# Nanobody edits against a Cytophagales DUF4160 protein

The target was a DUF4160 domain-containing protein from Cytophagales, possibly a single domain of it.

Target sequence: MPTVLYVNGYRFFFWMNEHEPIHIHVEKGKCHARIVLVPDIVVSYNHGFKRNEMRTIMDIIICNYEKIIQSWHNAFNK

Starting nanobody, 121 residues: QVQLVESGGGLVQPGGSLRLSCAASGRDFWKFPINWVRQPPGKGLEWVSGISGSGRTTTYADSVEGRFTIIRDNDKKMVYLQMTSLKTEDTAVYYCAKGGYIGNIPYLLYEGQGTQVTVSS

Backbone model:
């Protein structure tokens, strides 16, 4: 799966689910999370990330939100 | 960095009313649902109410439905919990929080320091 962002060892990528709400996956090591982005930013799955790591992930998402949304539309023609 | 600050708690008699405030900082406040949770003395956290980022969807625990109203003002980055018909069982520290949901369980990623509500004769 192509990487949307790679920041501080966190890999952000889309899953091939064009019919689901806009979301992004994040992995680092054995840890994996899914964050829904639209209509609201919501953590919907977390395996292994601690709170401070999820806060870092959230900061990265917030700082890059418009880029991530545009990348979604480009990838899924939406 | 502090993202959420609760205020407006106090001592109130049963049947009384109180409005809690949650002041948020940070970018894109309107993109985050906000929840109120509370911690009664000697007990764990209990979810109270939630509001979507837009404010169009609100949810309430059965124990407070009809008595509490959650409201947000995205221009001022504020969320309020209007509490009426207060009962001694509503005594708790109240927190506003953001994060998400894993299944039907709130995932609390950020919360403030809390504000004490005491309902006592």
């Amino acid at each position: 799966m192509p990487t949307v962002l790679y920041v501080n060892g966190y890999r952000f990528f889309f899953w091939m689910n064009e019919h689901e709400p806009i979301h992004i996956h994040v992995e680092k090591g054995k840890c994996h999370a899914r964050i829904v982005l639209v209509p609201d930013i919501v953590v919907s799955y977390n395996h292994g990330f601690k709170r401070n790591e999820m806060r870092t992930i959230m900061d990265i998402i917030i700082c890059n939100y418009e880029k991530i949304i545009q990348s979604w539309h480009n990838a899924f023609n939406k | 960095q502090v993202q959420l600050v609760e205020s407006g708690g106090g001592l109130v008699q049963p049947g009384g009313s109180l409005r809690l405030s949650c002041a948020a900082s940070g970018r894109d406040f309107w993109k985050f649902p906000i929840n109120w949770v509370r911690q009664p003395p000697g007990k764990g956290l209990e979810w109270v109410s939630g509001i979507s980022g837009s404010g169009r969807t609100t949810t309430y625990a059965d124990s407070v439905e009809g008595r509490f109203t959650i409201i947000r003002d995205n221009d001022k980055k504020m969320v309020y919990l209007q509490m009426t018909s207060l009962k001694t069982e509503d005594t708790a520290v109240y927190y506003c929080a953001k994060g998400g949901y894993i299944g039907n369980i709130p995932y609390l990623l950020y919360e403030g320091q809390g504000t004490q509500v005491t309902v006592s004769s």

The site on the target spanned a loop (P39 to I41), strand residues V42, V43 and N46, and a helical surface from R51 to E66. Numbering runs sequentially along each chain and follows no antibody scheme. All structures and binding outcomes were computed, not measured. Each mutant was made from, and compared with, the best design up to that point, called the parent.

## D to L at position 28

Binder D28 only grazed target I62. With leucine there, predicted affinity rose sharply, and the mutant became the parent. L28 rested against target I62 and Y65, while binder R27 gained a salt bridge to target E66. This hydrophobic patch probably suited leucine better than a carboxylate.

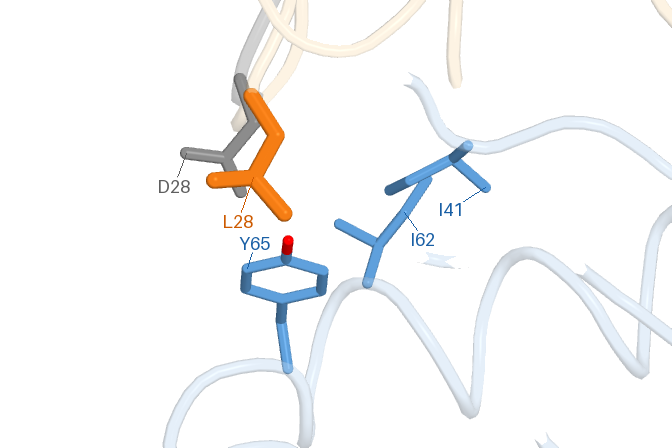
D (gray) to L (orange) at position 28, with target I41, I62 and Y65 (blue). In every panel, a dashed line is a polar contact in that particular model; only those that persist from model to model count as bonds in the text.

## L to W at position 109

Binder L109 lay against target M54 and M58 and made a backbone hydrogen bond to R55. Set against the parent, the tryptophan mutant was a far weaker predicted binder. W109 touched target V43 instead, and binder Y110 lost its hold on target R55. The indole was probably too large to fit beside the methionines.

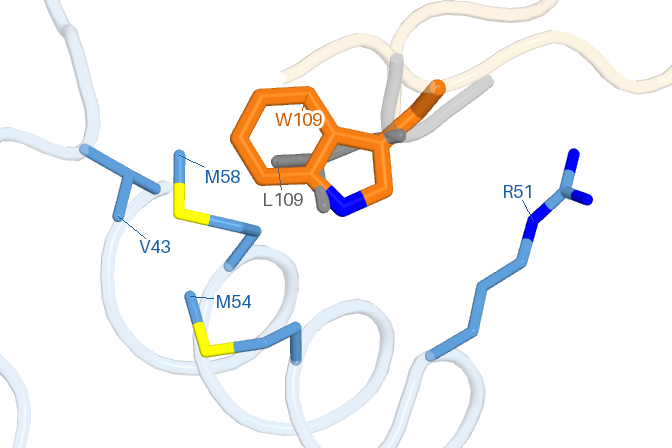
L to W at position 109, with target V43, R51, M54 and M58.

## L to Y at position 108

Binder L108 made a backbone hydrogen bond to target R51. Here tyrosine kept modelled binding about steady, and the parent was retained. Y108 made the same bond, suggesting that the side chain mattered little.

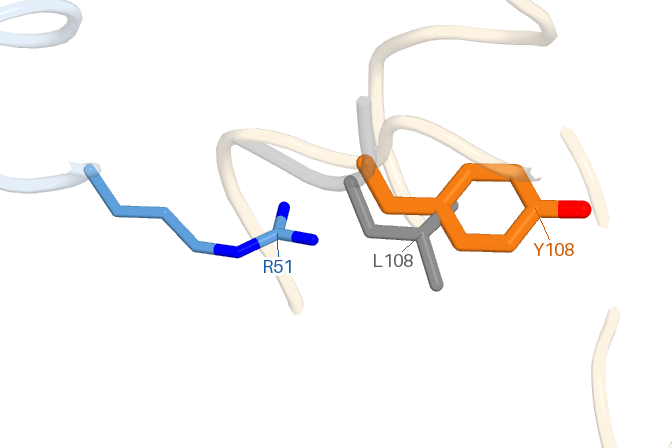
L to Y at position 108, with target R51.

## W to D at position 30, I to E at position 105

Binder W30 brushed target D40, and binder I105 had no lasting contact. The doubly acidic mutant looked like a better binder in the prediction and became the parent. Neither new residue added a contact, and binder K31 lost hydrogen bonds to target P39 and Y65. The contacts did not explain the gain, and neither edit was tested alone.

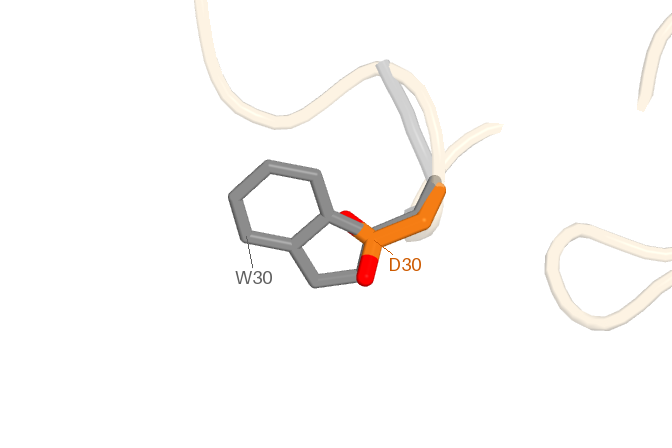
W to D at position 30, with no target residue close enough to draw.

## Y to G at position 101

Binder Y101 made only marginal contact with target V43. Predicted affinity went up with glycine, and the edit was carried forward. G101 merely skimmed target V42, but binder G99 gained a backbone-to-backbone hydrogen bond with target V43. Glycine may have let the loop settle against the strand.

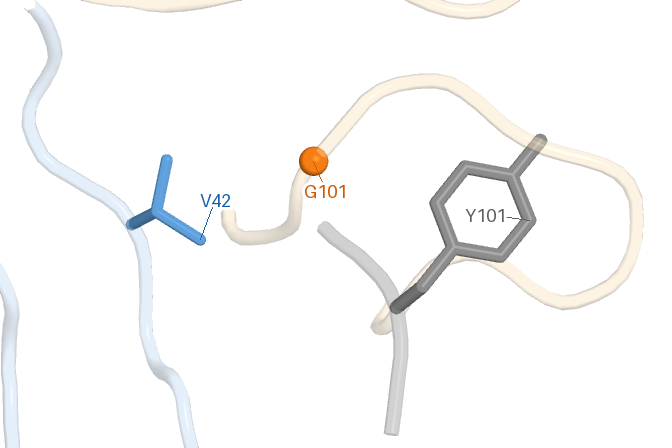
Y to G at position 101, with target V42 and the old binder laid onto the new pose.

## P to K at position 33

Binder P33 sat against target D40 and V42. The lysine mutant was predicted to bind much more weakly than the parent. K33 scarcely reached D40, and the bond from binder G99 to target V43 disappeared. Proline's compact, rigid ring probably fitted this spot better than a long side chain.

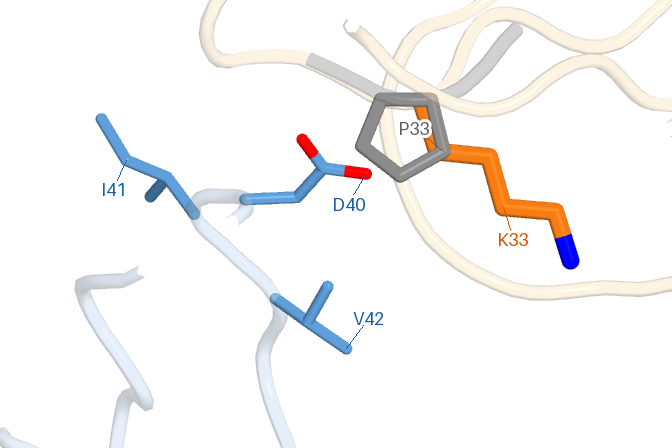
P to K at position 33, with target D40, I41 and V42.

## Y to H at position 110

Binder Y110 leaned on target R55 and M58 and hydrogen-bonded to D59 and the R55 backbone. Here histidine lowered computed binding greatly. H110 kept only the packing against R55, and binder E111 lost its salt bridge to that arginine. The smaller ring probably could not span the helix as tyrosine did.

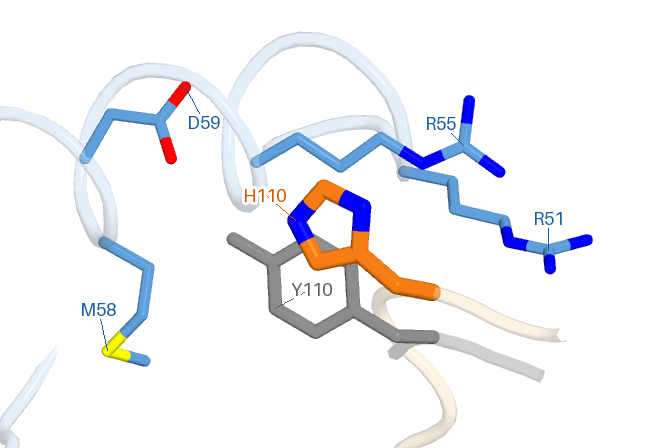
Y to H at position 110, with target R51, R55, M58 and D59.

## I to M at position 34, R to D at position 56

Neither binder I34 nor R56 touched the target consistently. As modelled, the double mutant looked worse than the parent. M34 and D56 made no steady contact either, but binder F32 left target M58 and binder G99 lost its bond to target V43. The effect was presumably indirect and could have come from either edit.

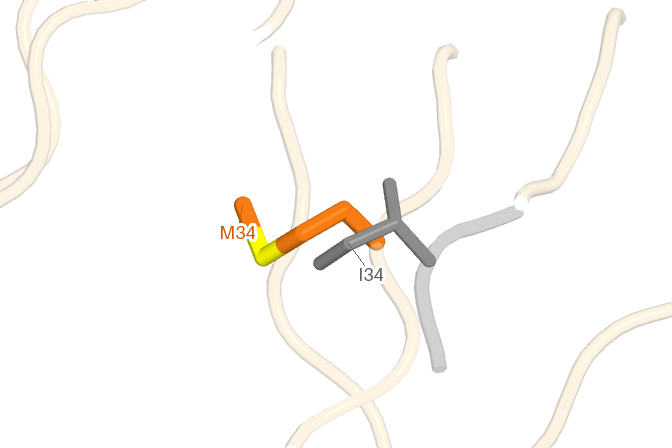
I to M at position 34, with no target residue near enough to show.

## F to Y at position 32, G to D at position 53

Binder F32 nestled among target I41, M58 and I62, and binder G53 made a backbone hydrogen bond to target D40. Predicted affinity for the double mutant fell steeply. The complex could not be modelled reliably, so its contacts were unknown. Repulsion between binder D53 and target D40, or burial of the tyrosine hydroxyl, may have contributed.

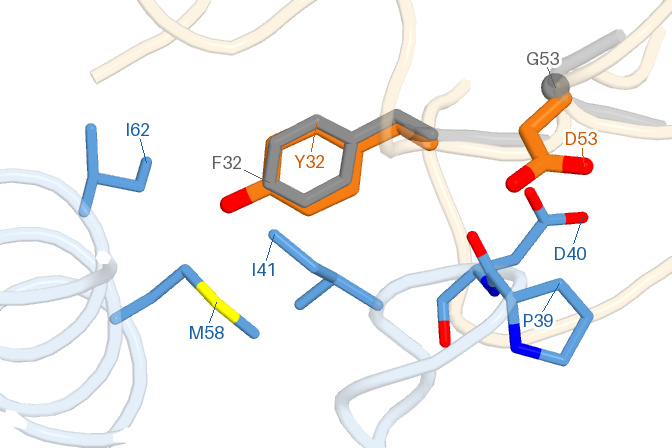
F to Y at position 32 and G to D at position 53, laid onto the parent's pose, with target P39, D40, I41, M58 and I62.

## F to Y at position 32, L to M at position 109

Binder F32 touched target I41, M58 and I62. Binder L109 covered target M54, R55 and M58, with backbone hydrogen bonds to R51 and R55. Against the parent, this mutant was a far weaker predicted binder. Y32 kept phenylalanine's partners, whereas M109 kept only the two methionines. A hydroxyl in a hydrophobic patch or the loss of leucine's shape could have been responsible, but neither edit was isolated.

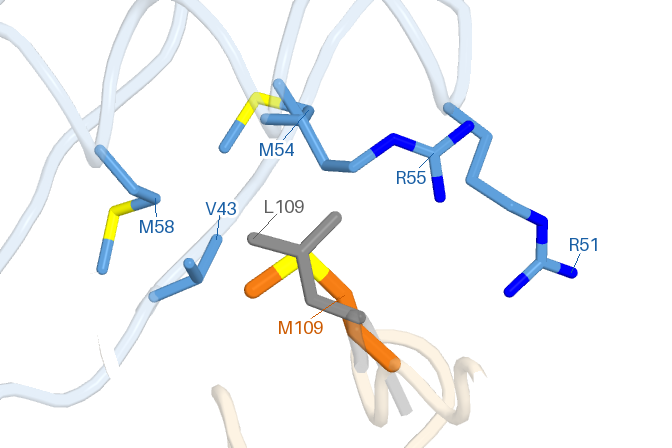
L to M at position 109, with target V43, R51, M54, R55 and M58.

## K to P at position 31

Binder K31 lay along target I41 and Y65 and shared a backbone hydrogen bond with I41. Here proline cut modelled binding sharply. P31 kept those contacts, but binder P33 shifted from target D40 and V42 to I41, and the bond to target V43 passed from binder G99 to G100. Proline may have reshaped the loop.

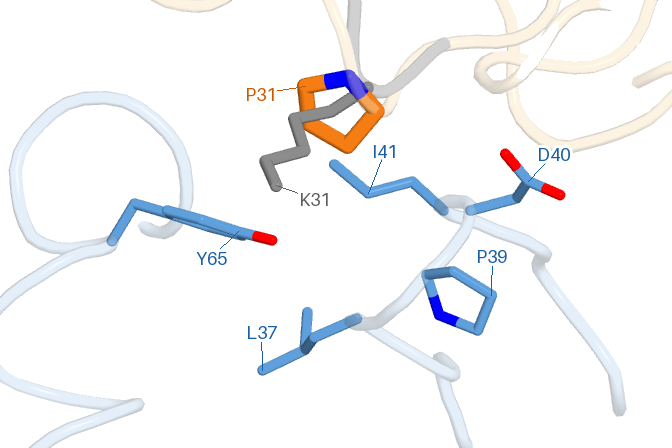
K to P at position 31, with target L37, P39, D40, I41 and Y65.

## Y to W at position 107

Binder Y107 rested on target V43 and N46 and hydrogen-bonded to N46. The tryptophan mutant looked like a poorer binder than the parent in the prediction. W107 found no stable contact, and binder G99 lost its bond to target V43. The bulkier ring, lacking a hydroxyl, probably suited the strand less well.

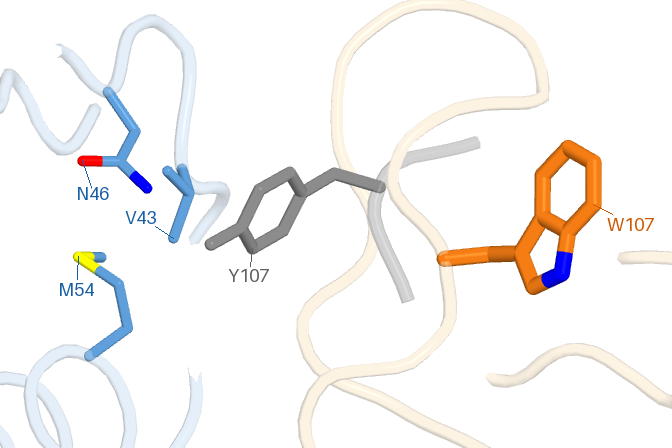
Y to W at position 107, with target V43, N46 and M54.

## Y to W at position 110

Binder Y110 engaged target R55, M58 and D59. Predicted affinity went down with tryptophan. W110 lay against target R51 and made a backbone hydrogen bond to R55, leaving M58 and D59 behind. As with histidine, an aromatic ring apparently was not enough without tyrosine's shape and hydroxyl.

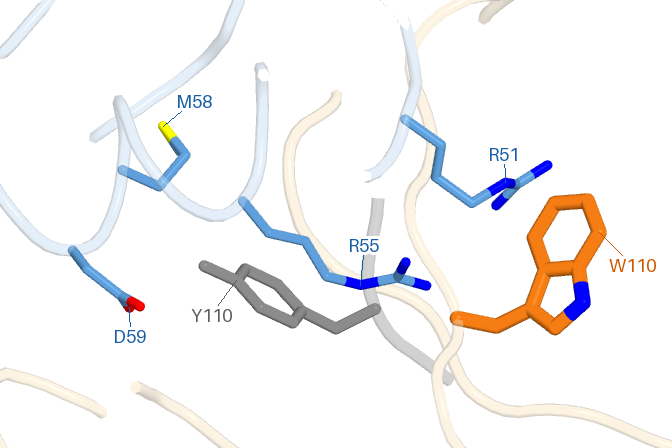
Y to W at position 110, with target R51, R55, M58 and D59.

## K to I at position 31

Binder K31 contacted target I41 and Y65. The isoleucine mutant was expected to bind far more weakly than the parent. I31 preserved those contacts, but binder P33 lost target V42 and binder G99 lost target V43. Like proline, the branched side chain may have disturbed how neighbouring residues sat.

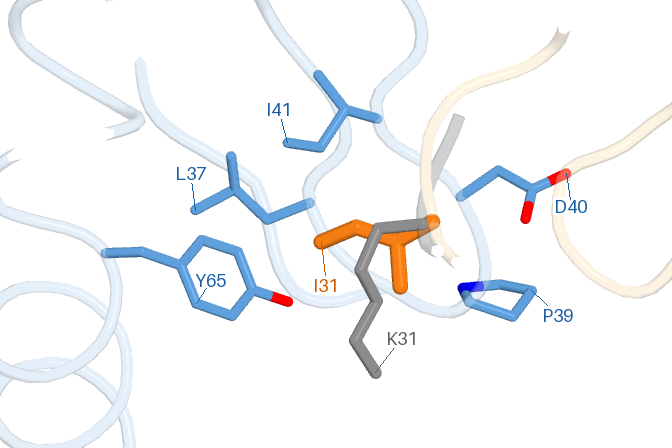
K to I at position 31, with target L37, P39, D40, I41 and Y65.

## S to T at position 54

Binder S54 had only a glancing contact with target D40. Here threonine lowered predicted binding severely. T54 touched D40 just as lightly, and the bond from binder G99 to target V43 was lost. The contacts did not explain so large a drop.

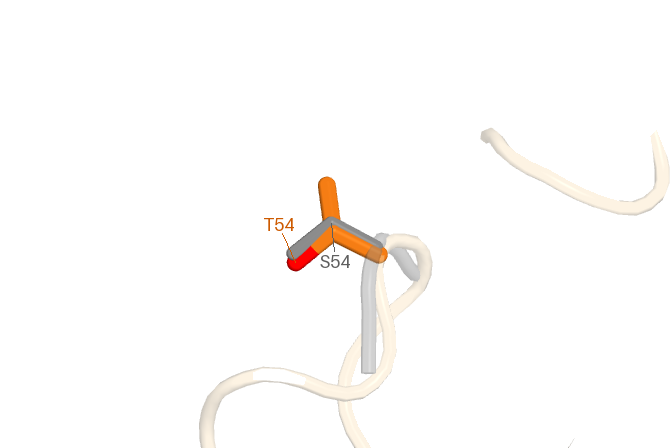
S to T at position 54, with no target residue close enough to draw.

## P to H at position 33

Binder P33 met both target D40 and V42. As modelled, the histidine mutant looked weaker than the parent. H33 stayed against D40 and hydrogen-bonded to it, but lost V42, as lysine had. The new bond apparently could not make up for a poorer fit along the strand.

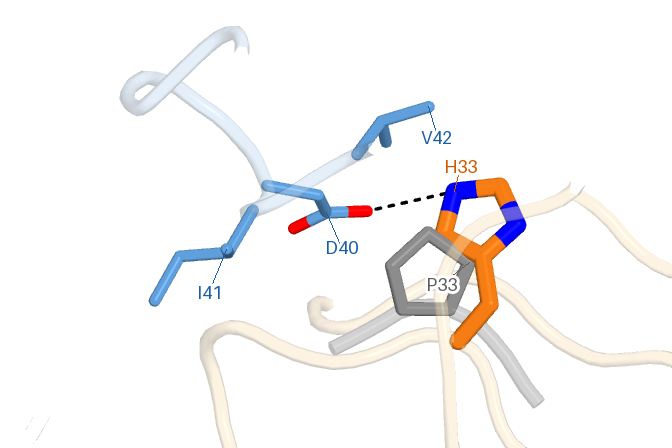
P to H at position 33, with target D40, I41 and V42.

## L to I at position 28, Y to M at position 110

Binder L28 touched target I41, I62 and Y65, while binder Y110 held target R55, M58 and D59. Predicted affinity for the double mutant dropped sharply. I28 kept leucine's partners, but M110 only brushed target R51 and R55. Losing tyrosine was the likelier cause, given the other mutants at 110, although these edits were not separated.

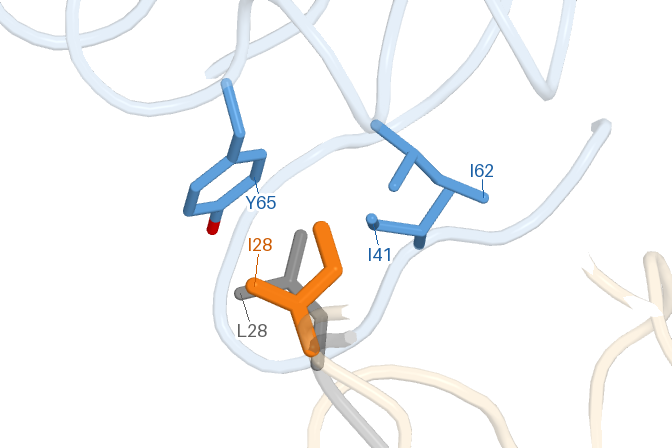
L to I at position 28, with target I41, I62 and Y65.

## The best design and what the target favored

The top-ranked design combined D to L at position 28, W to D at position 30, Y to G at position 101 and I to E at position 105. It was predicted to bind far better than the start, with a confidently modelled interface.

Final sequence: QVQLVESGGGLVQPGGSLRLSCAASGRLFDKFPINWVRQPPGKGLEWVSGISGSGRTTTYADSVEGRFTIIRDNDKKMVYLQMTSLKTEDTAVYYCAKGGGIGNEPYLLYEGQGTQVTVSS

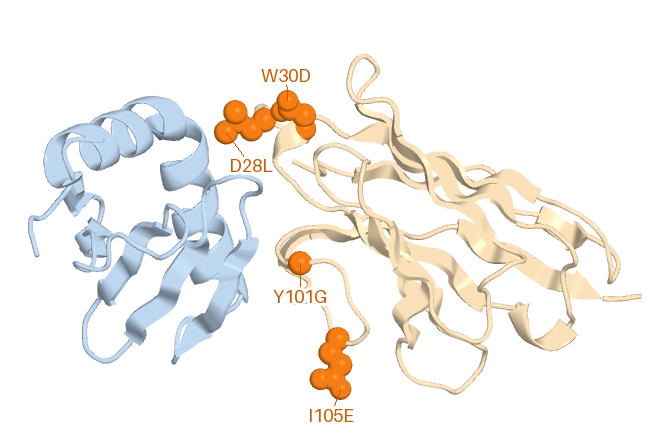
The whole final complex, with the target pale blue, the binder pale orange and side chains that differ from the start as orange spheres.

The predictions favored hydrophobic binder residues L28, F32 and L109 over the patch formed by target I41, M54, M58, I62 and Y65. They preferred tyrosine at binder positions 107 and 110, hydrogen-bonded to target N46 and D59 respectively. At the edges, binder R27 paired with target E66, and binder E111 with target R51 and R55, though neither was varied.

Along the target's loop and strand, the predictions favored lysine at binder position 31, proline at 33, serine at 54 and glycine at 101, with backbone hydrogen bonds to target D40, I41 and V43. They also favored the acidic pair at binder positions 30 and 105, and tolerated tyrosine at 108. They disfavored aspartate at 28, tryptophan at 107, 109 or 110, and every replacement tried at 31, 33 and 54. Both mutants carrying tyrosine at 32 also had much weaker predicted binding.